Interviewer: The target is a transcriptional repressor from Chloroflexota: MNLVTKLSRSLLESKNIFVTKPRLFLLEILLKEKRPLSVDQLIKLSKGKLALSSIYRVINDLRDFDLLEEFQNPENIKVVELNNNLDKHHHHIFCASCGSIIDFEIDEKIERDLEKEINKIELKNSISVLSHSLELLSICKKCNKKNIKSNR

The starting design is a 90-residue minibinder: SDEEELEAVLSEVLDIYEEQMAKLNAVYNAEDFTFEKLDEVMDKFDALFNERMARAEEFIPKNRKKAFKLLQKRYQAFYDQFEEYMREKQ

How does it sit?

Designer: Its second and third helices face the target. Binder F49, M53, F68, L71 and Y75 gather around F18 in a target loop. Further along, helix 3 passes target T20, P22 and S54, while binder D39 and D43 form salt bridges with target R57. All structures and binding outcomes here are computed, with no experiment behind them.

Interviewer: Binder D46 grazes target R23, and Y79 rests on target T20, P22 and R57. Does D46E with Y79K make this binder stickier?

Designer: No, it is predicted to be far less sticky, with no reliable pose. Lysine may lose the ring's packing and repel target R57, but the two changes cannot be separated.

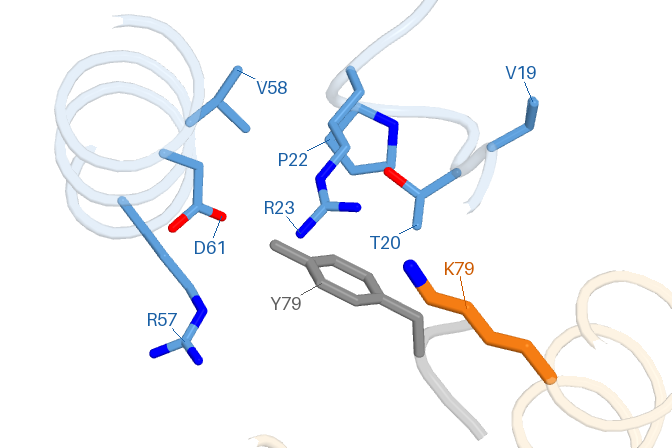
Y79K, overlaid on the starting pose near target T20, P22 and R57, with the old side chain gray, the new orange and target residues blue. Throughout, dashed lines are the polar contacts of just the one model drawn; a bond that most other predictions lack is treated as absent in the text.

Interviewer: In helix 3, F68 lies against target N16, I17 and F18, and Q76 skims target V19 and K21. Is F68M with Q76E at least as good as the start?

Designer: Yes, its predicted binding is far better, making it our template, the design we build on. M68 has no stable contact and E76 remains peripheral, but binder M53 gains packing against target N16, and binder D80 a salt bridge with target K21. Extra negative charge may suit that lysine, though neither change can claim the credit alone.

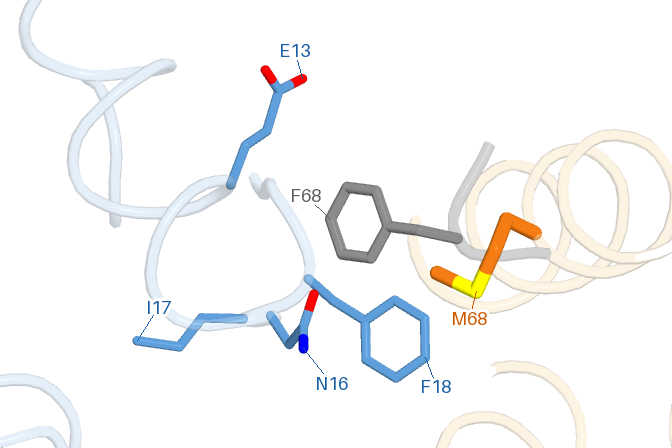
F68M beside target N16, I17 and F18.

Interviewer: Binder F49 presses against target F18, and M86 brushes target S53 and S54. True or false: F49L with M86S strengthens binding.

Designer: False; predicted binding weakens. L49 still meets target F18, S86 hydrogen-bonds to target S53, and binder E83 and R87 reach target A51. Losing the aromatic ring may outweigh those gains.

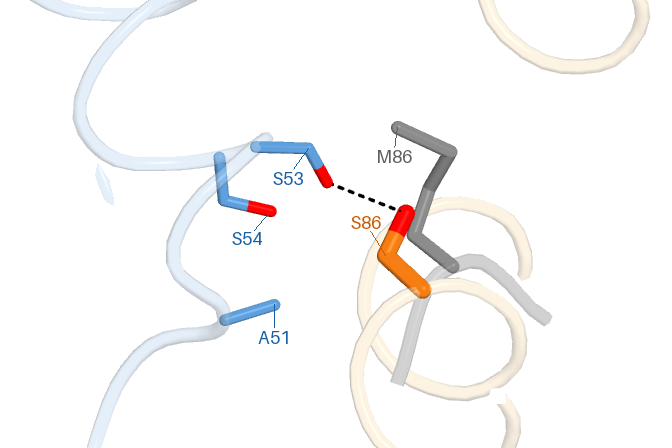
M86S near target A51, S53 and S54.

Interviewer: Binder E83 touches target P22 and hydrogen-bonds to target S54. Before I order E83Y, does it hurt binding?

Designer: Yes, modelled binding suffers badly, and no convincing pose emerges. The bulky ring probably fits poorly where the carboxylate meets the serine.

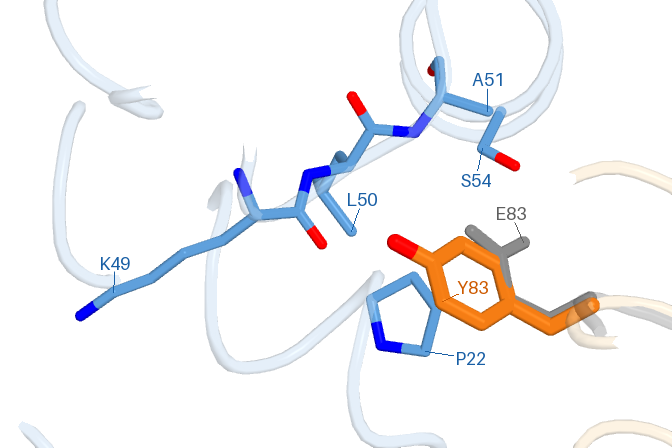
E83Y, overlaid on the template's pose near target P22, A51 and S54.

Interviewer: Q72, in helix 3, sits against target V19 and hydrogen-bonds to its backbone. What's Q72F likely to do to binding?

Designer: Greatly diminish it, the prediction says, leaving the placement uncertain. Phenylalanine's side chain cannot make that hydrogen bond, a plausible cause.

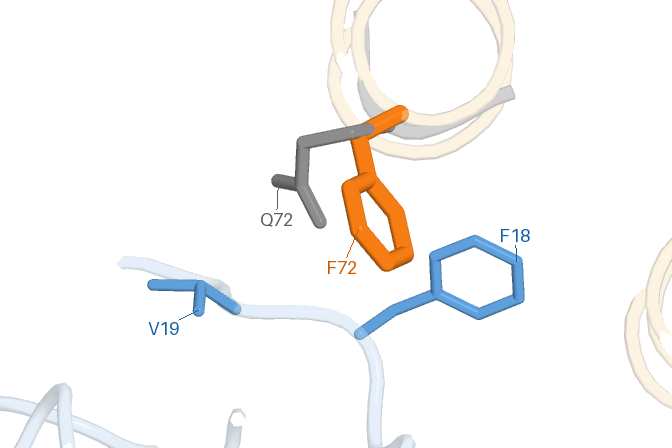
Q72F, overlaid on the template's pose beside target F18 and V19.

Interviewer: M53, in helix 2, contacts target N16 and F18. Should I expect M53L to boost binding?

Designer: No, expect about the same. Leucine loses target N16 but keeps F18, suggesting the hydrophobic contact is what counts. The template retains methionine.

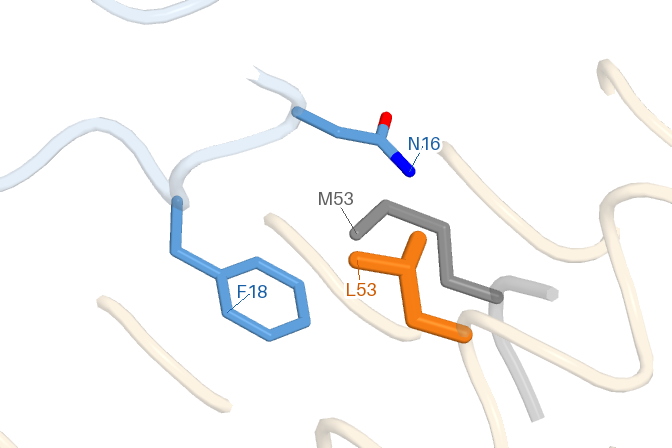
M53L beside target N16 and F18.

Interviewer: Back to binder Q72 and its bond to target V19. Does Q72E make the binder stickier?

Designer: No, much less sticky in the prediction, without a dependable pose. Glutamate has glutamine's shape but lacks its amide donor. Both Q72 mutants thus point to a need to donate a hydrogen bond to the backbone.

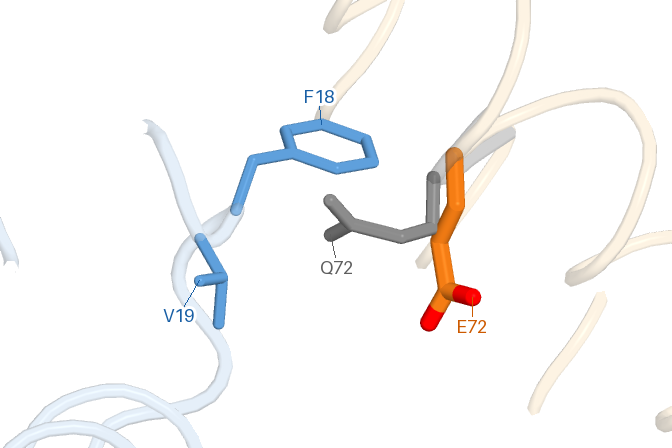
Q72E beside target F18 and V19.

Interviewer: M42, in helix 2, leans on target R57. I need something at least as good as the template. Does M42Q clear that bar?

Designer: No, its computed binding falls short. Glutamine hardly reaches that arginine, and binder Q90 loses contact with target L52. Methionine may better suit the arginine's hydrocarbon stem.

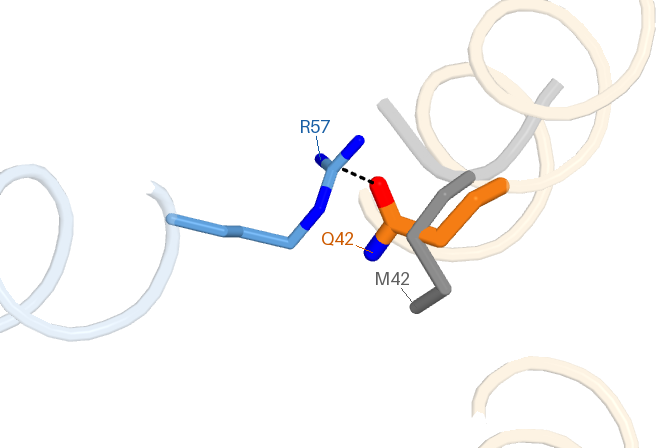
M42Q beside target R57.

Interviewer: Binder E57 now only brushes target N16, while Y79 covers target T20 and P22. True or false: E57P with Y79E strengthens binding.

Designer: False; predicted binding is far weaker. E79 keeps both neighbours and hydrogen-bonds to target T20, but P57 has no lasting contact, and binder Q90 leaves target A51 and L52. Proline may disturb helix 2, the lost ring may matter, or both.

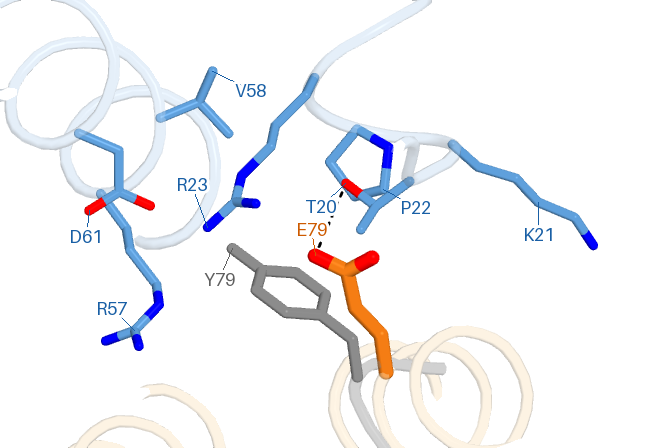
Y79E among target T20, P22 and R57.

Interviewer: Y75, in helix 3, nestles against target F18 and T20 and hydrogen-bonds to target R23. Before I order Y75L, does it hurt?

Designer: Yes, predicted binding suffers severely, with no trustworthy pose. Leucine has neither the broad ring nor the hydroxyl, so it probably cannot span those partners.

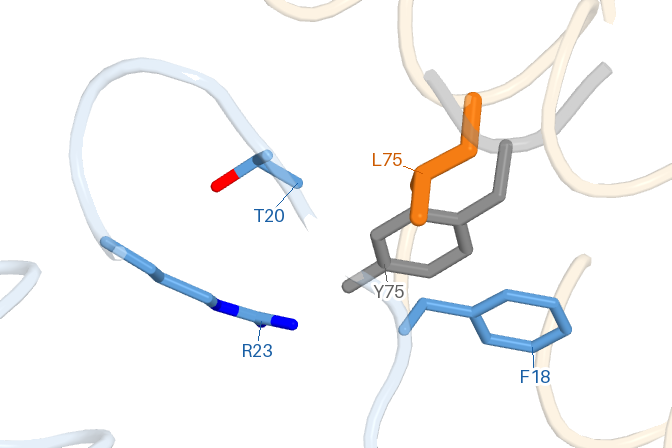
Y75L among target F18, T20 and R23.

Interviewer: Binder E76 skims target V19 and K21, and M86 grazes target S53 and S54. What's E76Y with M86N likely to do?

Designer: Sharply diminish predicted binding. Yet Y76 lies across target V19, T20 and K21, N86 hydrogen-bonds to target S53, and other contacts appear. These gains don't explain the result; losing the negative charge near target K21 might contribute.

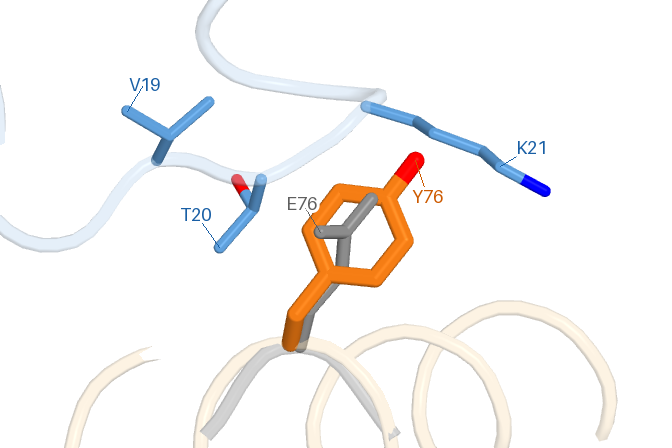
E76Y beside target V19, T20 and K21.

Interviewer: With binder M86 only brushing those serines from late in helix 3, should I expect M86D to boost binding?

Designer: Yes, a boost is predicted, and this mutant becomes the template. D86 hydrogen-bonds to target S53 and joins binder E83 in salt bridges to target R57, which leaves binder D39, M42 and D43. Serine and asparagine also reach target S53, so charge is the likely advantage, although those mutants each carry another change.

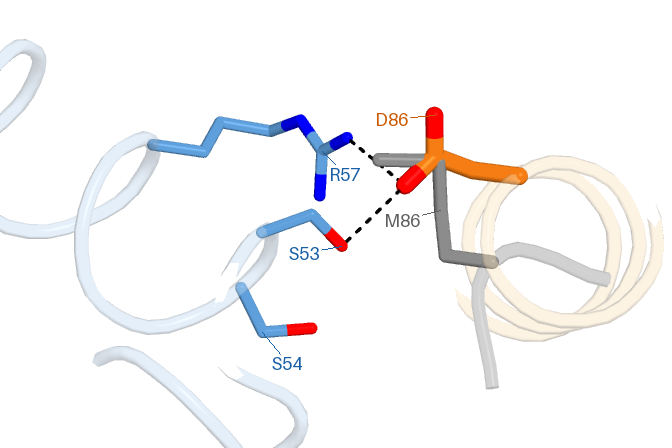
M86D near target S53, S54 and R57.

Interviewer: Binder E83 now meets target P22, S54 and R57, and D86 holds target S53 and R57. Does E83D with D86M make it stickier?

Designer: No, it is modelled as far less sticky. D83 keeps only the bond to target S54, M86 grazes target S53, and target R57 returns to helix 2. This undoes the previous gain, and the size of the drop suggests aspartate is also too short at 83.

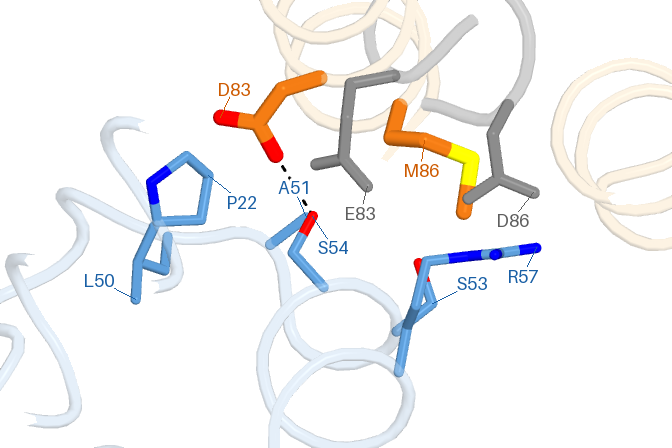
E83D and D86M near target P22, S53, S54 and R57.

Interviewer: F49, in helix 2, still rests on target F18. Does F49W at least match the template?

Designer: No, predicted binding falls far short. Tryptophan keeps that contact, and binder Y75 regains a hydrogen bond to target R23, so the contacts offer no explanation. Perhaps the larger ring crowds its neighbours.

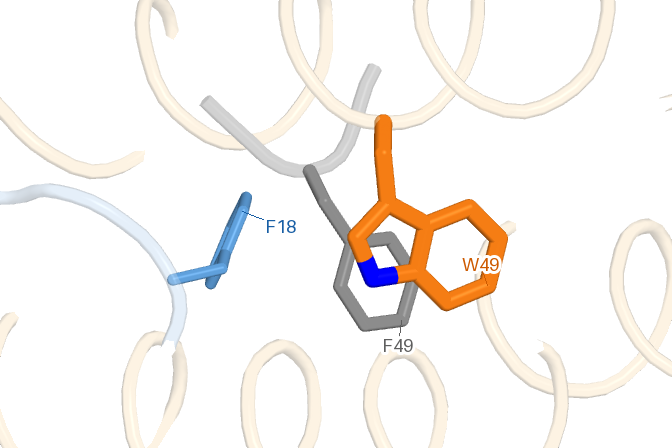
F49W beside target F18.

Interviewer: Binder E76 lightly touches target V19, and F82 lies against target R57. True or false: E76I with F82M strengthens binding.

Designer: False; computed binding is much weaker, and the pose is unresolved. The mutant loses both an acid and a flat ring against the arginine, and either could be responsible.

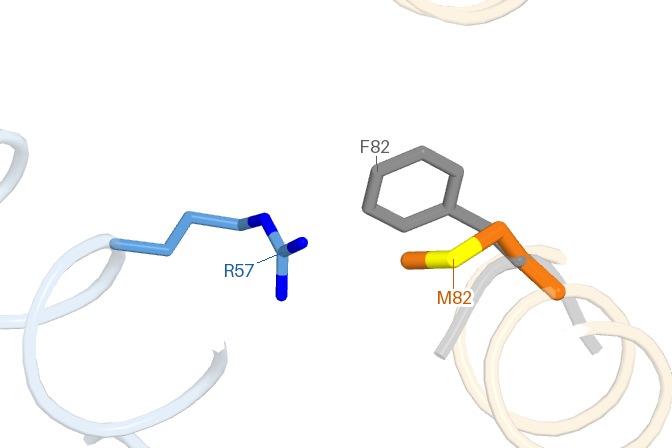
F82M, overlaid on the template's pose beside target R57.

Interviewer: Take binder F49, on target F18, and E76, just reaching target V19. Before F49M with E76Q goes on the order sheet, does it hurt?

Designer: Yes, predicted binding suffers greatly. The binder shifts, and neither new residue holds a stable contact. The ring may anchor the pose, but the charge at 76 disappears too, so the cause stays open.

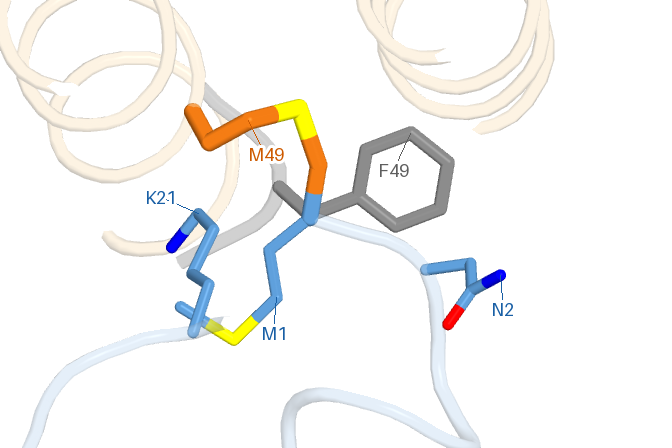
F49M, with the old binder overlaid on the new pose near target M1, N2 and K21.

Interviewer: Binder M53 meets target N16 and F18, and Y79 covers target T20 and P22. What's M53I with Y79R likely to do?

Designer: Expect binding to diminish steeply, with no credible pose. Isoleucine's branching may fit the helix poorly, or arginine may repel target R23 and R57. Every mutant lacking Y79 fares badly, but none changes it alone.

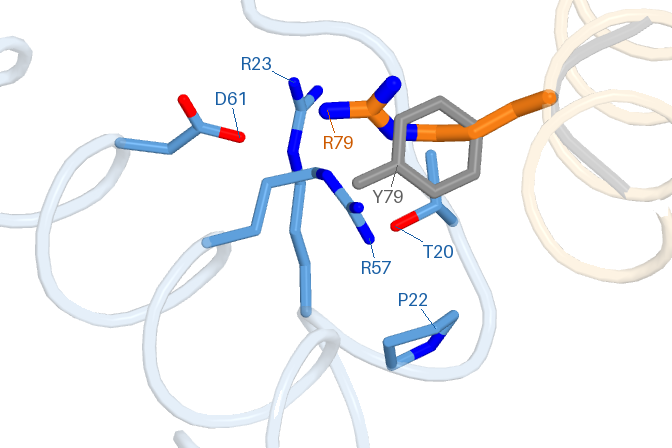
Y79R, overlaid on the template's pose near target T20, P22, R23 and R57.

Interviewer: E57, in helix 2, hydrogen-bonds to target N16 in this template. Should I expect E57D to boost binding?

Designer: No, expect a decline. Aspartate keeps the charge but scarcely touches that asparagine, so reach probably matters.

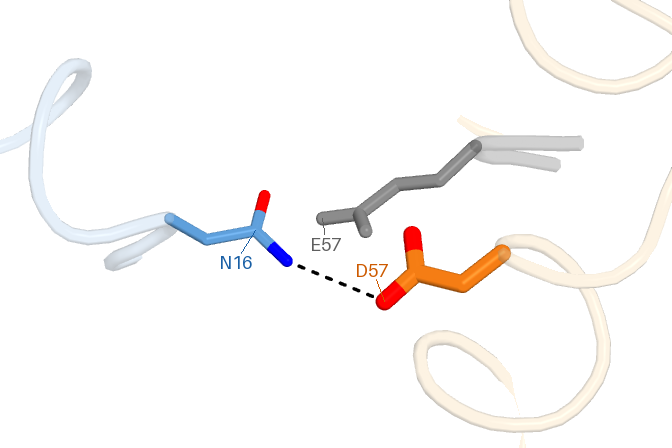
E57D beside target N16.

Interviewer: Which design comes out best?

Designer: The one carrying F68M, Q76E and M86D, with a confidently modelled interface and far better predicted binding than the start: SDEEELEAVLSEVLDIYEEQMAKLNAVYNAEDFTFEKLDEVMDKFDALFNERMARAEEFIPKNRKKAMKLLQKRYEAFYDQFEEYDREKQ

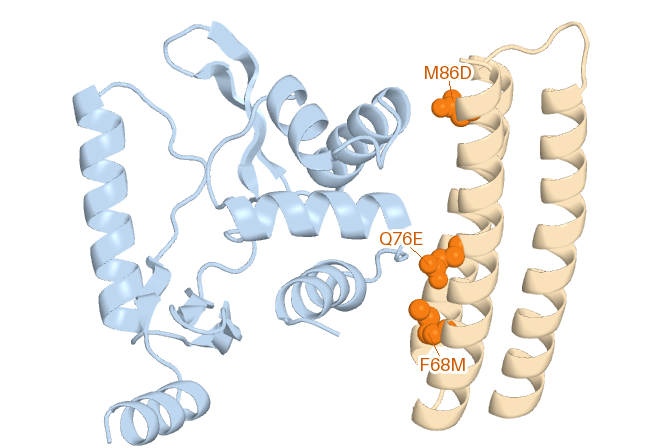
The final complex, with the target pale blue, the binder pale orange and the side chains of F68M, Q76E and M86D as orange spheres.

Interviewer: So what does this target want from a binder?

Designer: The predictions favor a hydrophobic cradle for target F18, made of binder F49, L71, Y75 and methionine or leucine at 53. They favor binder Q72 donating to the backbone of target V19, and binder E57 reaching target N16. Acids suit the target's basic residues: binder D80, and probably E76, near target K21, and binder E83 and D86 at target R57 and the nearby serines. Binder rings Y79, over target T20 and P22, and F82, against target R57, look worth keeping, though that evidence comes from paired changes.

They disfavor enlarging binder F49, removing the Y75 ring or Q72 amide, shortening E57, and making E83 bulky or, probably, shorter. Extra contacts alone do not ensure better predicted binding.